Design review of a nanobody against a Pedomonas SCP2 protein

The target is an SCP2 sterol-binding domain-containing protein from Pedomonas.

Target sequence: MTLAELTEKLRGKAREDLGLRKTIKLDFGNEGIIRFDGTTTPNTVSNDDGPADCTIKVKLADFLDIMTGRKSAQAAFLFGKVRVEGDMGVAMQLSRLVG

Starting nanobody, numbered sequentially like the target: QVQLQESGGGLVQPGGSLRLSCAASGRTSSGDANSWFRQAPGKEREFVAVAFWGIGRTFYADSVQGRFTVSRDDAKNTVYLQMNSLKPEDTAVYYCAIISAYSRFFKFDYWGQGTQVTVSS

Folding the sequences together gives this model.
């Protein structure tokens, strides 16, 4: 699954108004960014960089493994594959977007 | 099949302390993470703390950092939230929750019923 395919998948999910009211940035490093803005009507998803309430730093391959159930998020966090910057409370709600 | 029951709430003066308990019954895992949330009347539920026991890391909301501490007693299958230097702004119903070790993206699999904390002179 490519960044563009993942972006469209999440954009489709965001159209359902997830109730987050926060911004989340998925930072895949050199593979790009997906930024979710839950503060707008409608909610938006883009590949543009910007500020976010919470940034999740992870490789795209690891993110896809977590999303498909091949890895657990807690295990990835334990082994440093996932890093969280900013509002941890927002990170605790990530499953509304990606789950 | 985990049931969570909070206890230890009550009325306390500003500057006081309370210890909340979250007793779990049913099957739990040492890799599970425990979290506390709170909800004041007319407000959204807000994050208070999370402890990832498997990695030995605990995170707190800025509003409670340095005043609240999460701990556990494995023999009693109970998690605690020690709340010190309480302020009227801490008044809320406090909920405990569990994130399964196998959870994708920090999904909260089990929630308690809540315990009321009121900080008032």
């Amino acid at each position: 699954m490519t960044l563009a395919e993942l972006t469209e998948k999440l954009r489709g999910k965001a159209r359902e108004d997830l109730g987050l009211r926060k911004t989340i940035k998925l930072d895949f490093g050199n593979e790009g960014i997906i930024r979710f803005d839950g503060t707008t009507t409608p909610n938006t998803v883009s590949n543009d960089d910007g500020p976010a309430d919470c940034t999740i730093k992870v490789k795209l391959a690891d993110f896809l493994d977590i999303m498909t159930g091949r890895k657990s998020a807690q295990a990835a966090f334990l082994f440093g594959k996932v890093r969280v910057e900013g509002d941890m409370g927002v990170a605790m709600q990530l499953s509304r977007l990606v789950g | 099949q985990v049931q969570l029951q909070e206890s230890g709430g009550g009325l306390v003066q500003p500057g006081g302390s309370l210890r909340l308990s979250c007793a779990a019954s049913g099957r739990t895992s040492s890799g599970d993470a425990n979290s506390w949330f709170r909800q004041a009347p007319g407000k959204e539920r807000e994050f208070v703390a999370v402890a990832f026991w498997g990695i030995g890391r605990t995170f707190y909301a800025d509003s409670v950092q340095g005043r609240f501490t999460v701990s556990r007693d494995d023999a009693k299958n109970t998690v605690y939230l020690q709340m010190n230097s309480l302020k009227p702004e801490d008044t809320a119903v406090y909920y405990c929750a569990i994130i399964s070790a196998y959870s994708r993206f920090f999904k909260f699999d089990y929630w308690g019923q809540g315990t009321q904390v009121t900080v008032s002179s």

All structures and effects on binding described here are computed, not measured.

Round 1 makes G54→V/K107→R/F108→P, the first in CDR2 and the others in CDR3, and likely enhances binding greatly. V54 packs against target L78, which glycine only grazed. R107 stays peripheral, and P108 largely gives up phenylalanine's contact with target M92, while binder F37 and I99 now meet that methionine. Better hydrophobic coverage may explain the gain, though no change is isolated. All three enter the running best.

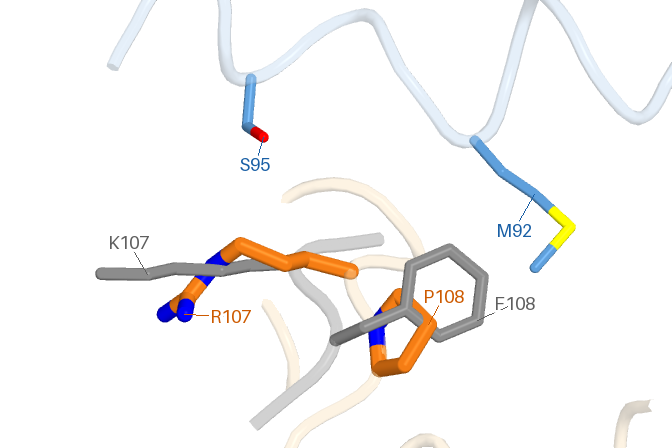
F108→P and K107→R near target M92 and S95, with old side chains gray, new ones orange and target residues blue. These views use one predicted model apiece and draw its polar contacts as dashes; the description keeps to bonds found in a majority of the models.

When round 2 applies V50→I/F52→L in CDR2, predicted binding weakens. I50 adds target M88 to its contact with M92, but L52 keeps only F77, losing Q74 and M88. Leucine may cover this surface less well than a ring. Neither change is kept.

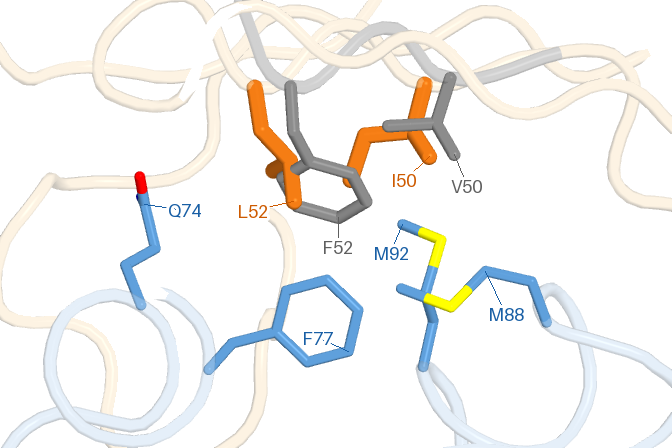
F52→L and V50→I with target Q74, F77, M88 and M92.

On the prediction for round 3, R104→Y in CDR3 makes binding stronger. Tyrosine retains arginine's hydrogen bond to the target M67 backbone, adds one to the V98 backbone, and packs against M67, S95 and V98. A rigid ring with a polar tip seems to suit a site offering both nonpolar surface and backbone partners. Y104 joins the running best.

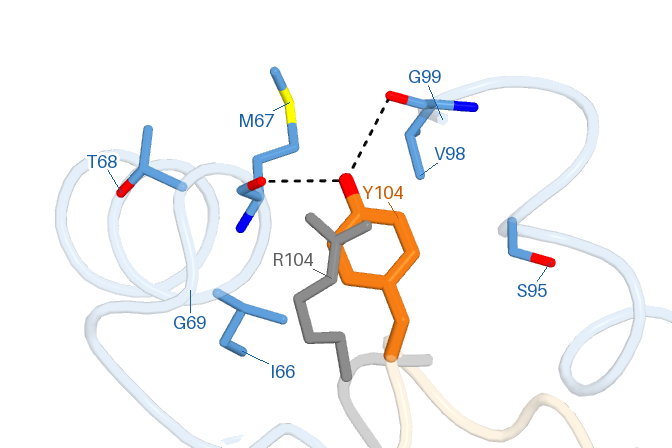
R104→Y beside target M67, G69, S95 and V98.

Round 4 tries F59→Y/P108→L, in CDR2 and CDR3, and the expected affinity falls below the running best. Y59 still meets target F77 and M88, and L108 meets M92, as proline now does. Elsewhere, binder F106 loses M88 and I99 loses its backbone hydrogen bond to Q74, so the cost may be indirect. Both changes are dropped.

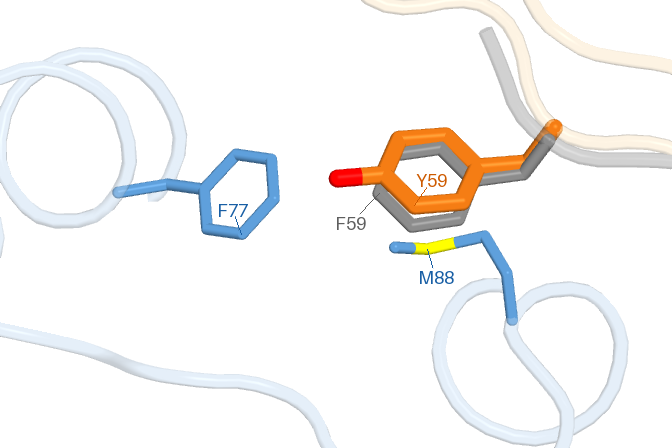
F59→Y against target F77 and M88.

In round 5, G31→S/A101→P/Y104→R, spanning CDR1 and CDR3, impairs modelled binding. S31 and P101 behave much like their predecessors. R104 keeps the hydrogen bond to target M67 but gives up tyrosine's packing and its bond to V98. Given round 3, this reversal is the probable cause, and the running best stands.

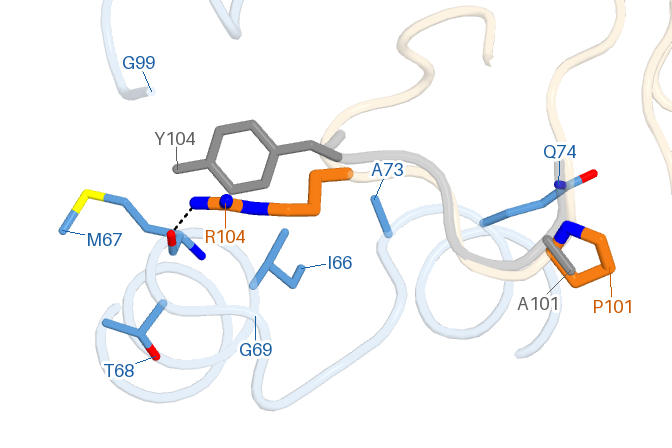
Y104→R and A101→P near target M67, A73 and Q74.

Round 6 brings A33→D/A101→P/R107→K to CDR1 and CDR3, and likely has little effect on binding. Positions 33 and 101 lose their backbone hydrogen bonds to target Q74 and S72, respectively. Meanwhile K107 settles against S95 and binder S103 bonds to Q74, perhaps compensating. The set is not adopted.

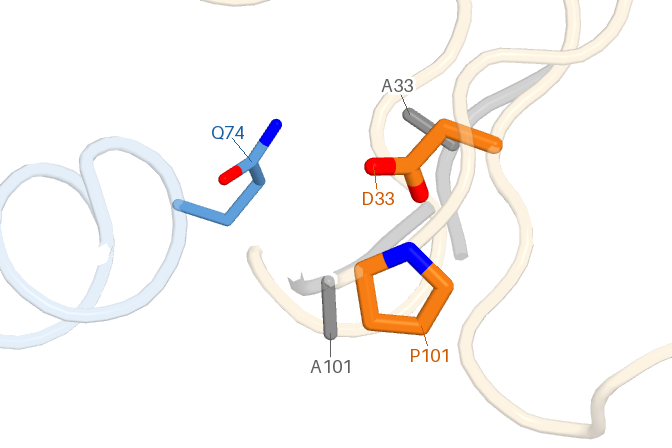
A101→P and A33→D around target Q74.

With I99→L/S100→R/R107→N in CDR3, round 7 should leave binding about the same. L99 keeps the packing on target M92 but loses the backbone hydrogen bond to Q74. R100 retains serine's bond to Q74, which uses the backbone, and N107 gains one to S95. These positions appear to allow some variety, but nothing is carried forward.

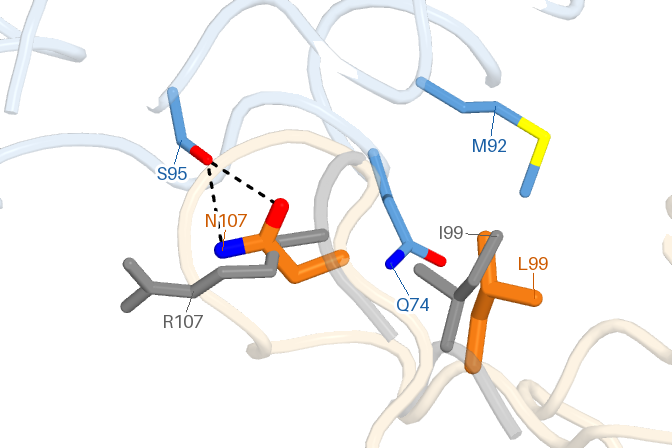
I99→L and R107→N with target Q74, M92 and S95.

Round 8 predicts much weaker binding for S35→L/F59→R, in CDR1 and CDR2. L35 gains packing on target M92. R59, however, abandons F77 and M88 for hydrogen bonds to the V84 and G86 backbone. Replacing an aromatic cover with a charged group is a plausible cause, though leucine may contribute. The pair is discarded.

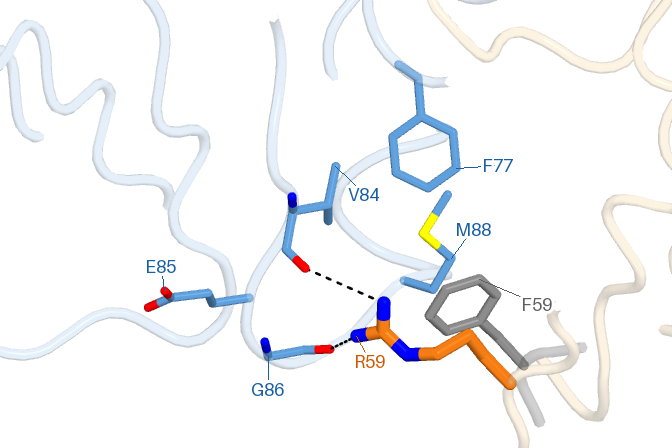
F59→R near target F77, V84, G86 and M88.

Consider Y104→A in CDR3 for round 9. The computed affinity is lower. Alanine only brushes target I66 and S95, with none of tyrosine's hydrogen bonds or packing. This isolated change suggests that the side chain itself matters, and Y104 stays.

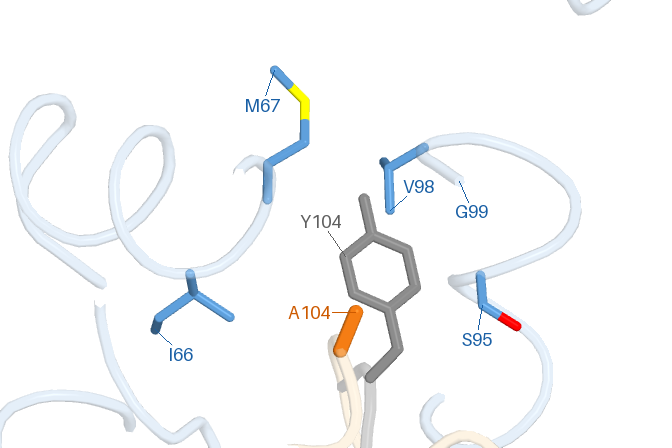
Y104→A beside target I66, M67, S95 and V98.

Under I99→A in CDR3, round 10 shows impaired binding in the model. Alanine loses both the packing on target M92 and the backbone hydrogen bond to Q74. Leucine lost that bond in round 7 without an overall penalty, so hydrophobic reach to M92 is probably what counts. I99 is retained.

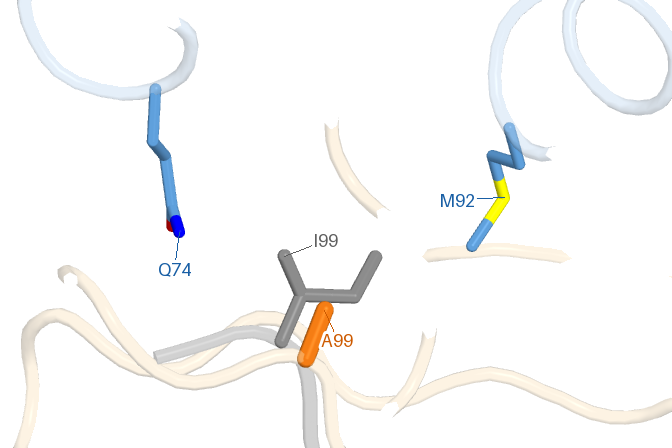
I99→A with target Q74 and M92.

Round 11 introduces F105→Y/F106→S in CDR3 and likely diminishes binding severely. In the running best, F105 sits among target F63, I66, M67, L94 and V98, while F106 covers A73, Q74, F77, M88 and M92. The variant has no reliable placement, so its contacts cannot be read. Making both hydrophobic anchors more polar may be the problem, and neither change is kept.

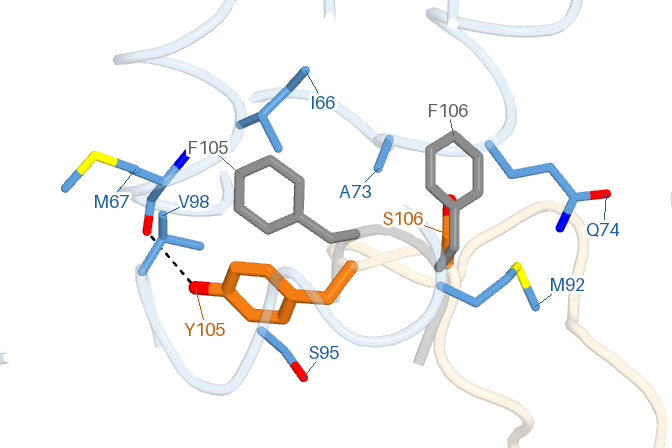
F105→Y and F106→S near target M67, Q74, M92 and V98.

When round 12 applies F105→V alone, predicted binding weakens sharply. Valine touches target L94, S95 and V98 but no longer reaches F63, I66 or M67. It is still hydrophobic, yet apparently too short to fill this pocket between helices. F105 remains.

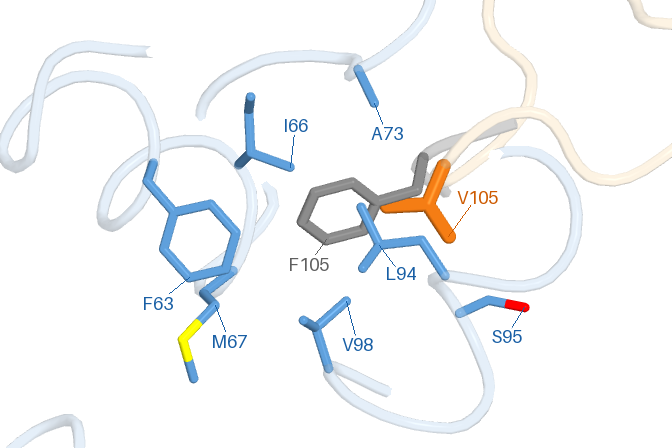
F105→V among target F63, I66, M67, L94 and V98.

On the prediction for round 13, G31→E/F105→Y, in CDR1 and CDR3, makes binding far weaker. E31, like glycine, scarcely meets target Q74. Y105 hydrogen-bonds to the M67 backbone but loses F63 and L94, and neighboring binder Y104 loses packing on S95 and V98. The hydroxyl may keep the ring from seating deeply, although glutamate's effect is not separated. Both are set aside.

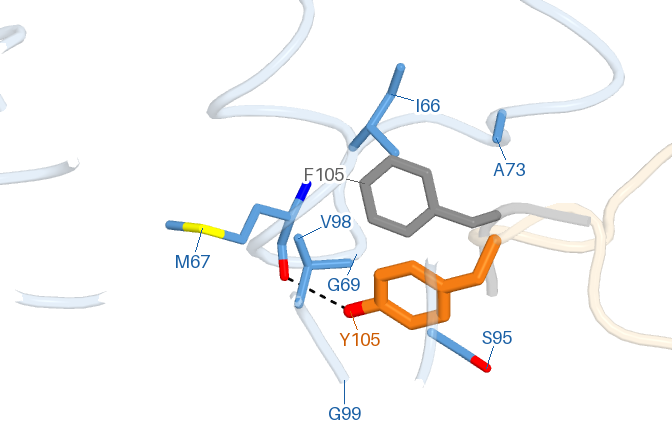
F105→Y with target I66, M67, S95 and V98.

Round 14 tests F52→S/R107→S, in CDR2 and CDR3, and the expected affinity drops steeply. The complex cannot be placed with confidence. F52 had packed against target Q74, F77 and M88, whereas R107 was marginal and had been replaced without net cost in rounds 6 and 7. Losing the ring is therefore the likelier cause. The running best is unchanged.

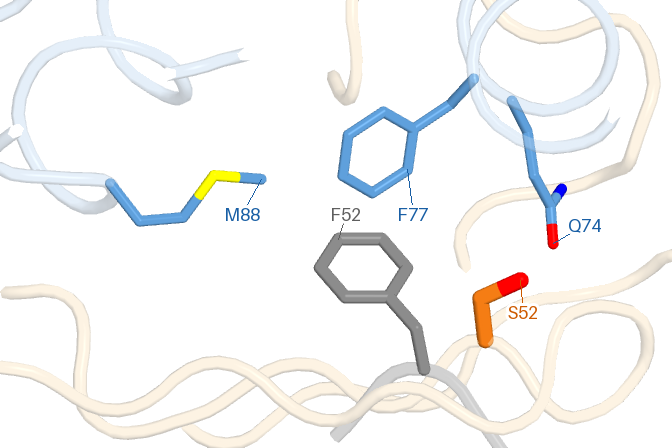
F52→S near target Q74, F77 and M88.

In round 15, A33→V in CDR1 impairs modelled binding. The backbone hydrogen bond to target Q74 disappears, and binder F52 and I99 also lose their contacts with Q74. Similar losses were tolerated alongside aspartate and its companion changes in round 6, so they do not fully explain this result. A33 stays.

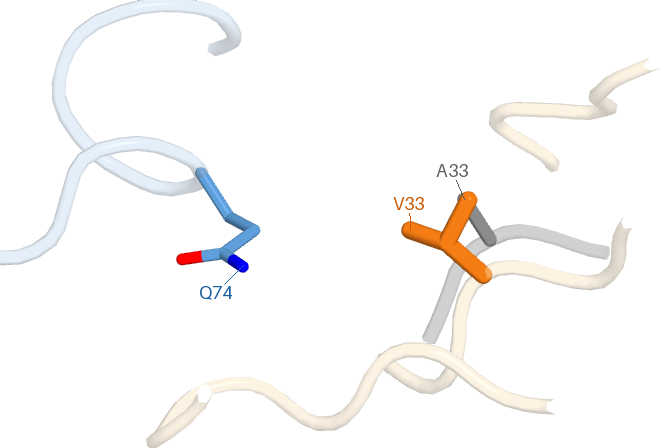
A33→V beside target Q74.

Round 16 makes S100→P/A101→L/Y104→R in CDR3, which likely diminishes binding. P100 preserves the backbone hydrogen bond to target Q74, and L101 adds packing on A75 and L78. R104 again lacks tyrosine's packing on M67, S95 and V98 and its bond to V98, which probably outweighs those additions. None is adopted.

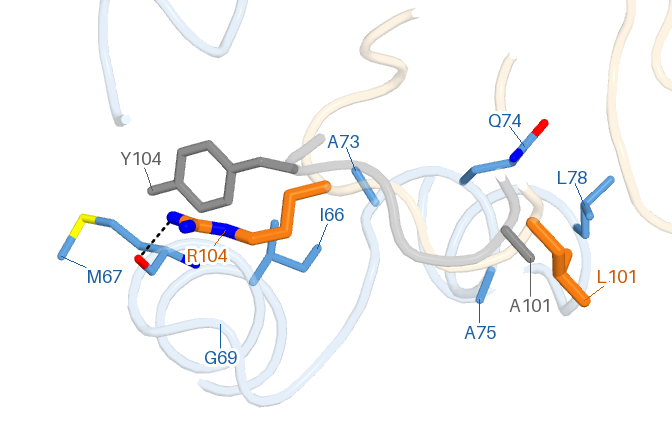
Y104→R and A101→L with target M67, Q74, A75 and L78.

With D32→Y/Y102→S, in CDR1 and CDR3, round 17 should strengthen binding. Y32 packs against target Q74, which aspartate hardly reached, while position 102 remains marginal. Binder F105 gains a backbone hydrogen bond to Q74 as I99 and S100 lose theirs. The new ring may provide a better surface for the glutamine, but the changes are not separated. Both enter the running best.

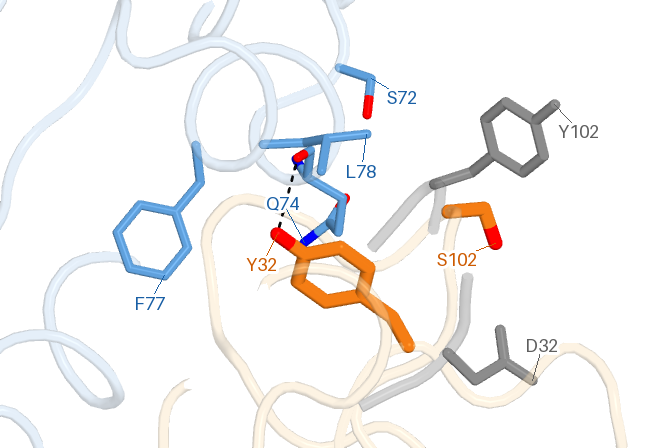
D32→Y and Y102→S near target S72, Q74, F77 and L78.

Round 18 predicts weaker binding for Y104→I in CDR3. Isoleucine only skims target S95, whereas tyrosine spans M67, S95, V98 and G99 and makes its backbone hydrogen bonds. Hydrophobicity alone seems insufficient without the ring's reach and hydroxyl. Y104 is retained.

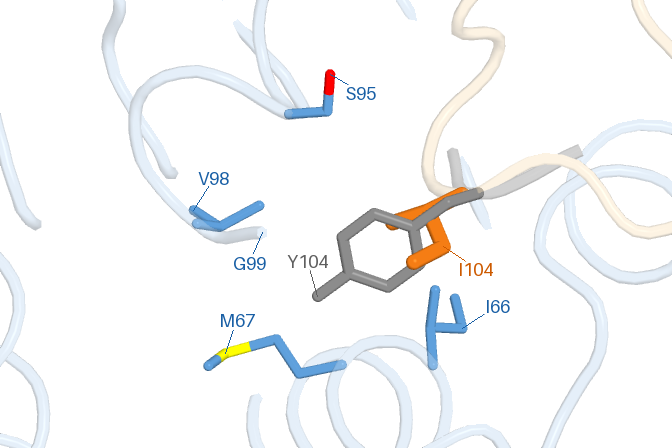
Y104→I beside target M67, S95, V98 and G99.

Consider F106→W in CDR3 for round 19. The computed affinity rises. Tryptophan keeps phenylalanine's contacts with target F77, M88 and M92 and extends to V82, V84 and A91. The larger ring appears to fill hydrophobic space that was left open, and W106 is carried forward.

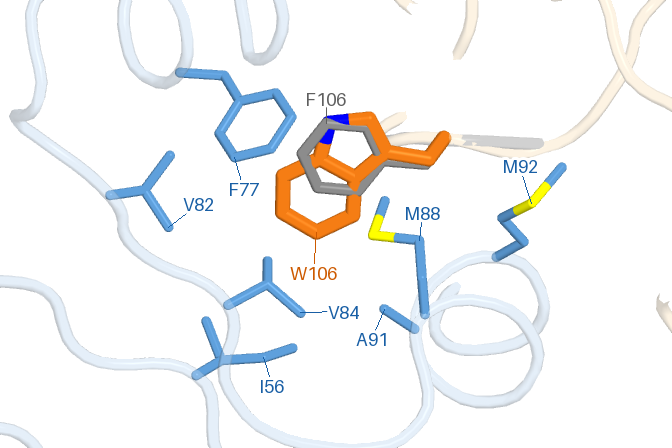
F106→W among target F77, V82, V84, M88, A91 and M92.

The best design overall carries D32→Y/G54→V/Y102→S/R104→Y/F106→W/K107→R/F108→P. It has a confidently modelled interface and is predicted to bind far better than the start.

Its sequence: QVQLQESGGGLVQPGGSLRLSCAASGRTSSGYANSWFRQAPGKEREFVAVAFWVIGRTFYADSVQGRFTVSRDDAKNTVYLQMNSLKPEDTAVYYCAIISASSYFWRPDYWGQGTQVTVSS

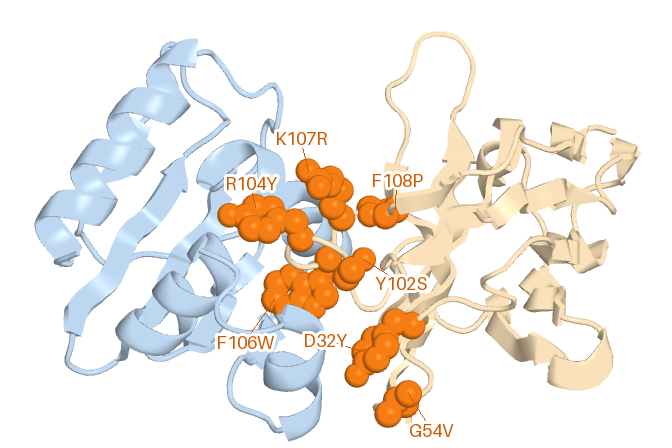
The whole final complex, with the target pale blue, the binder pale orange and side chains that differ from the start as orange spheres.

The predictions favor a binder that fills this target's largely helical, hydrophobic surface with aromatic side chains from CDR3. Position 105 prefers phenylalanine in the pocket of target F63, I66, M67, L94 and V98. Position 106 prefers tryptophan, reaching past F77 and M92 to V82 and V84. Position 104 prefers tyrosine, which combines packing with hydrogen bonds to the M67 and V98 backbone.

Around that core, the predictions favor keeping binder F52 and F59 over target F77 and M88, and a sizeable aliphatic residue at 99 against M92. Binder V54 on L78 and Y32 on Q74 belong to favorable sets but have no individual test. Framework F37 and F47 also cover M92, and E44 forms a modelled salt bridge with target R21, all without being varied. Binder positions 100 and 107 look more permissive.

The predictions argue against shrinking the anchors, placing polar groups at 52, 59, 105 or 106, or putting valine at 33, though the evidence on polar groups comes from combined changes. A new hydrogen bond is not expected to repay lost hydrophobic packing at these anchors.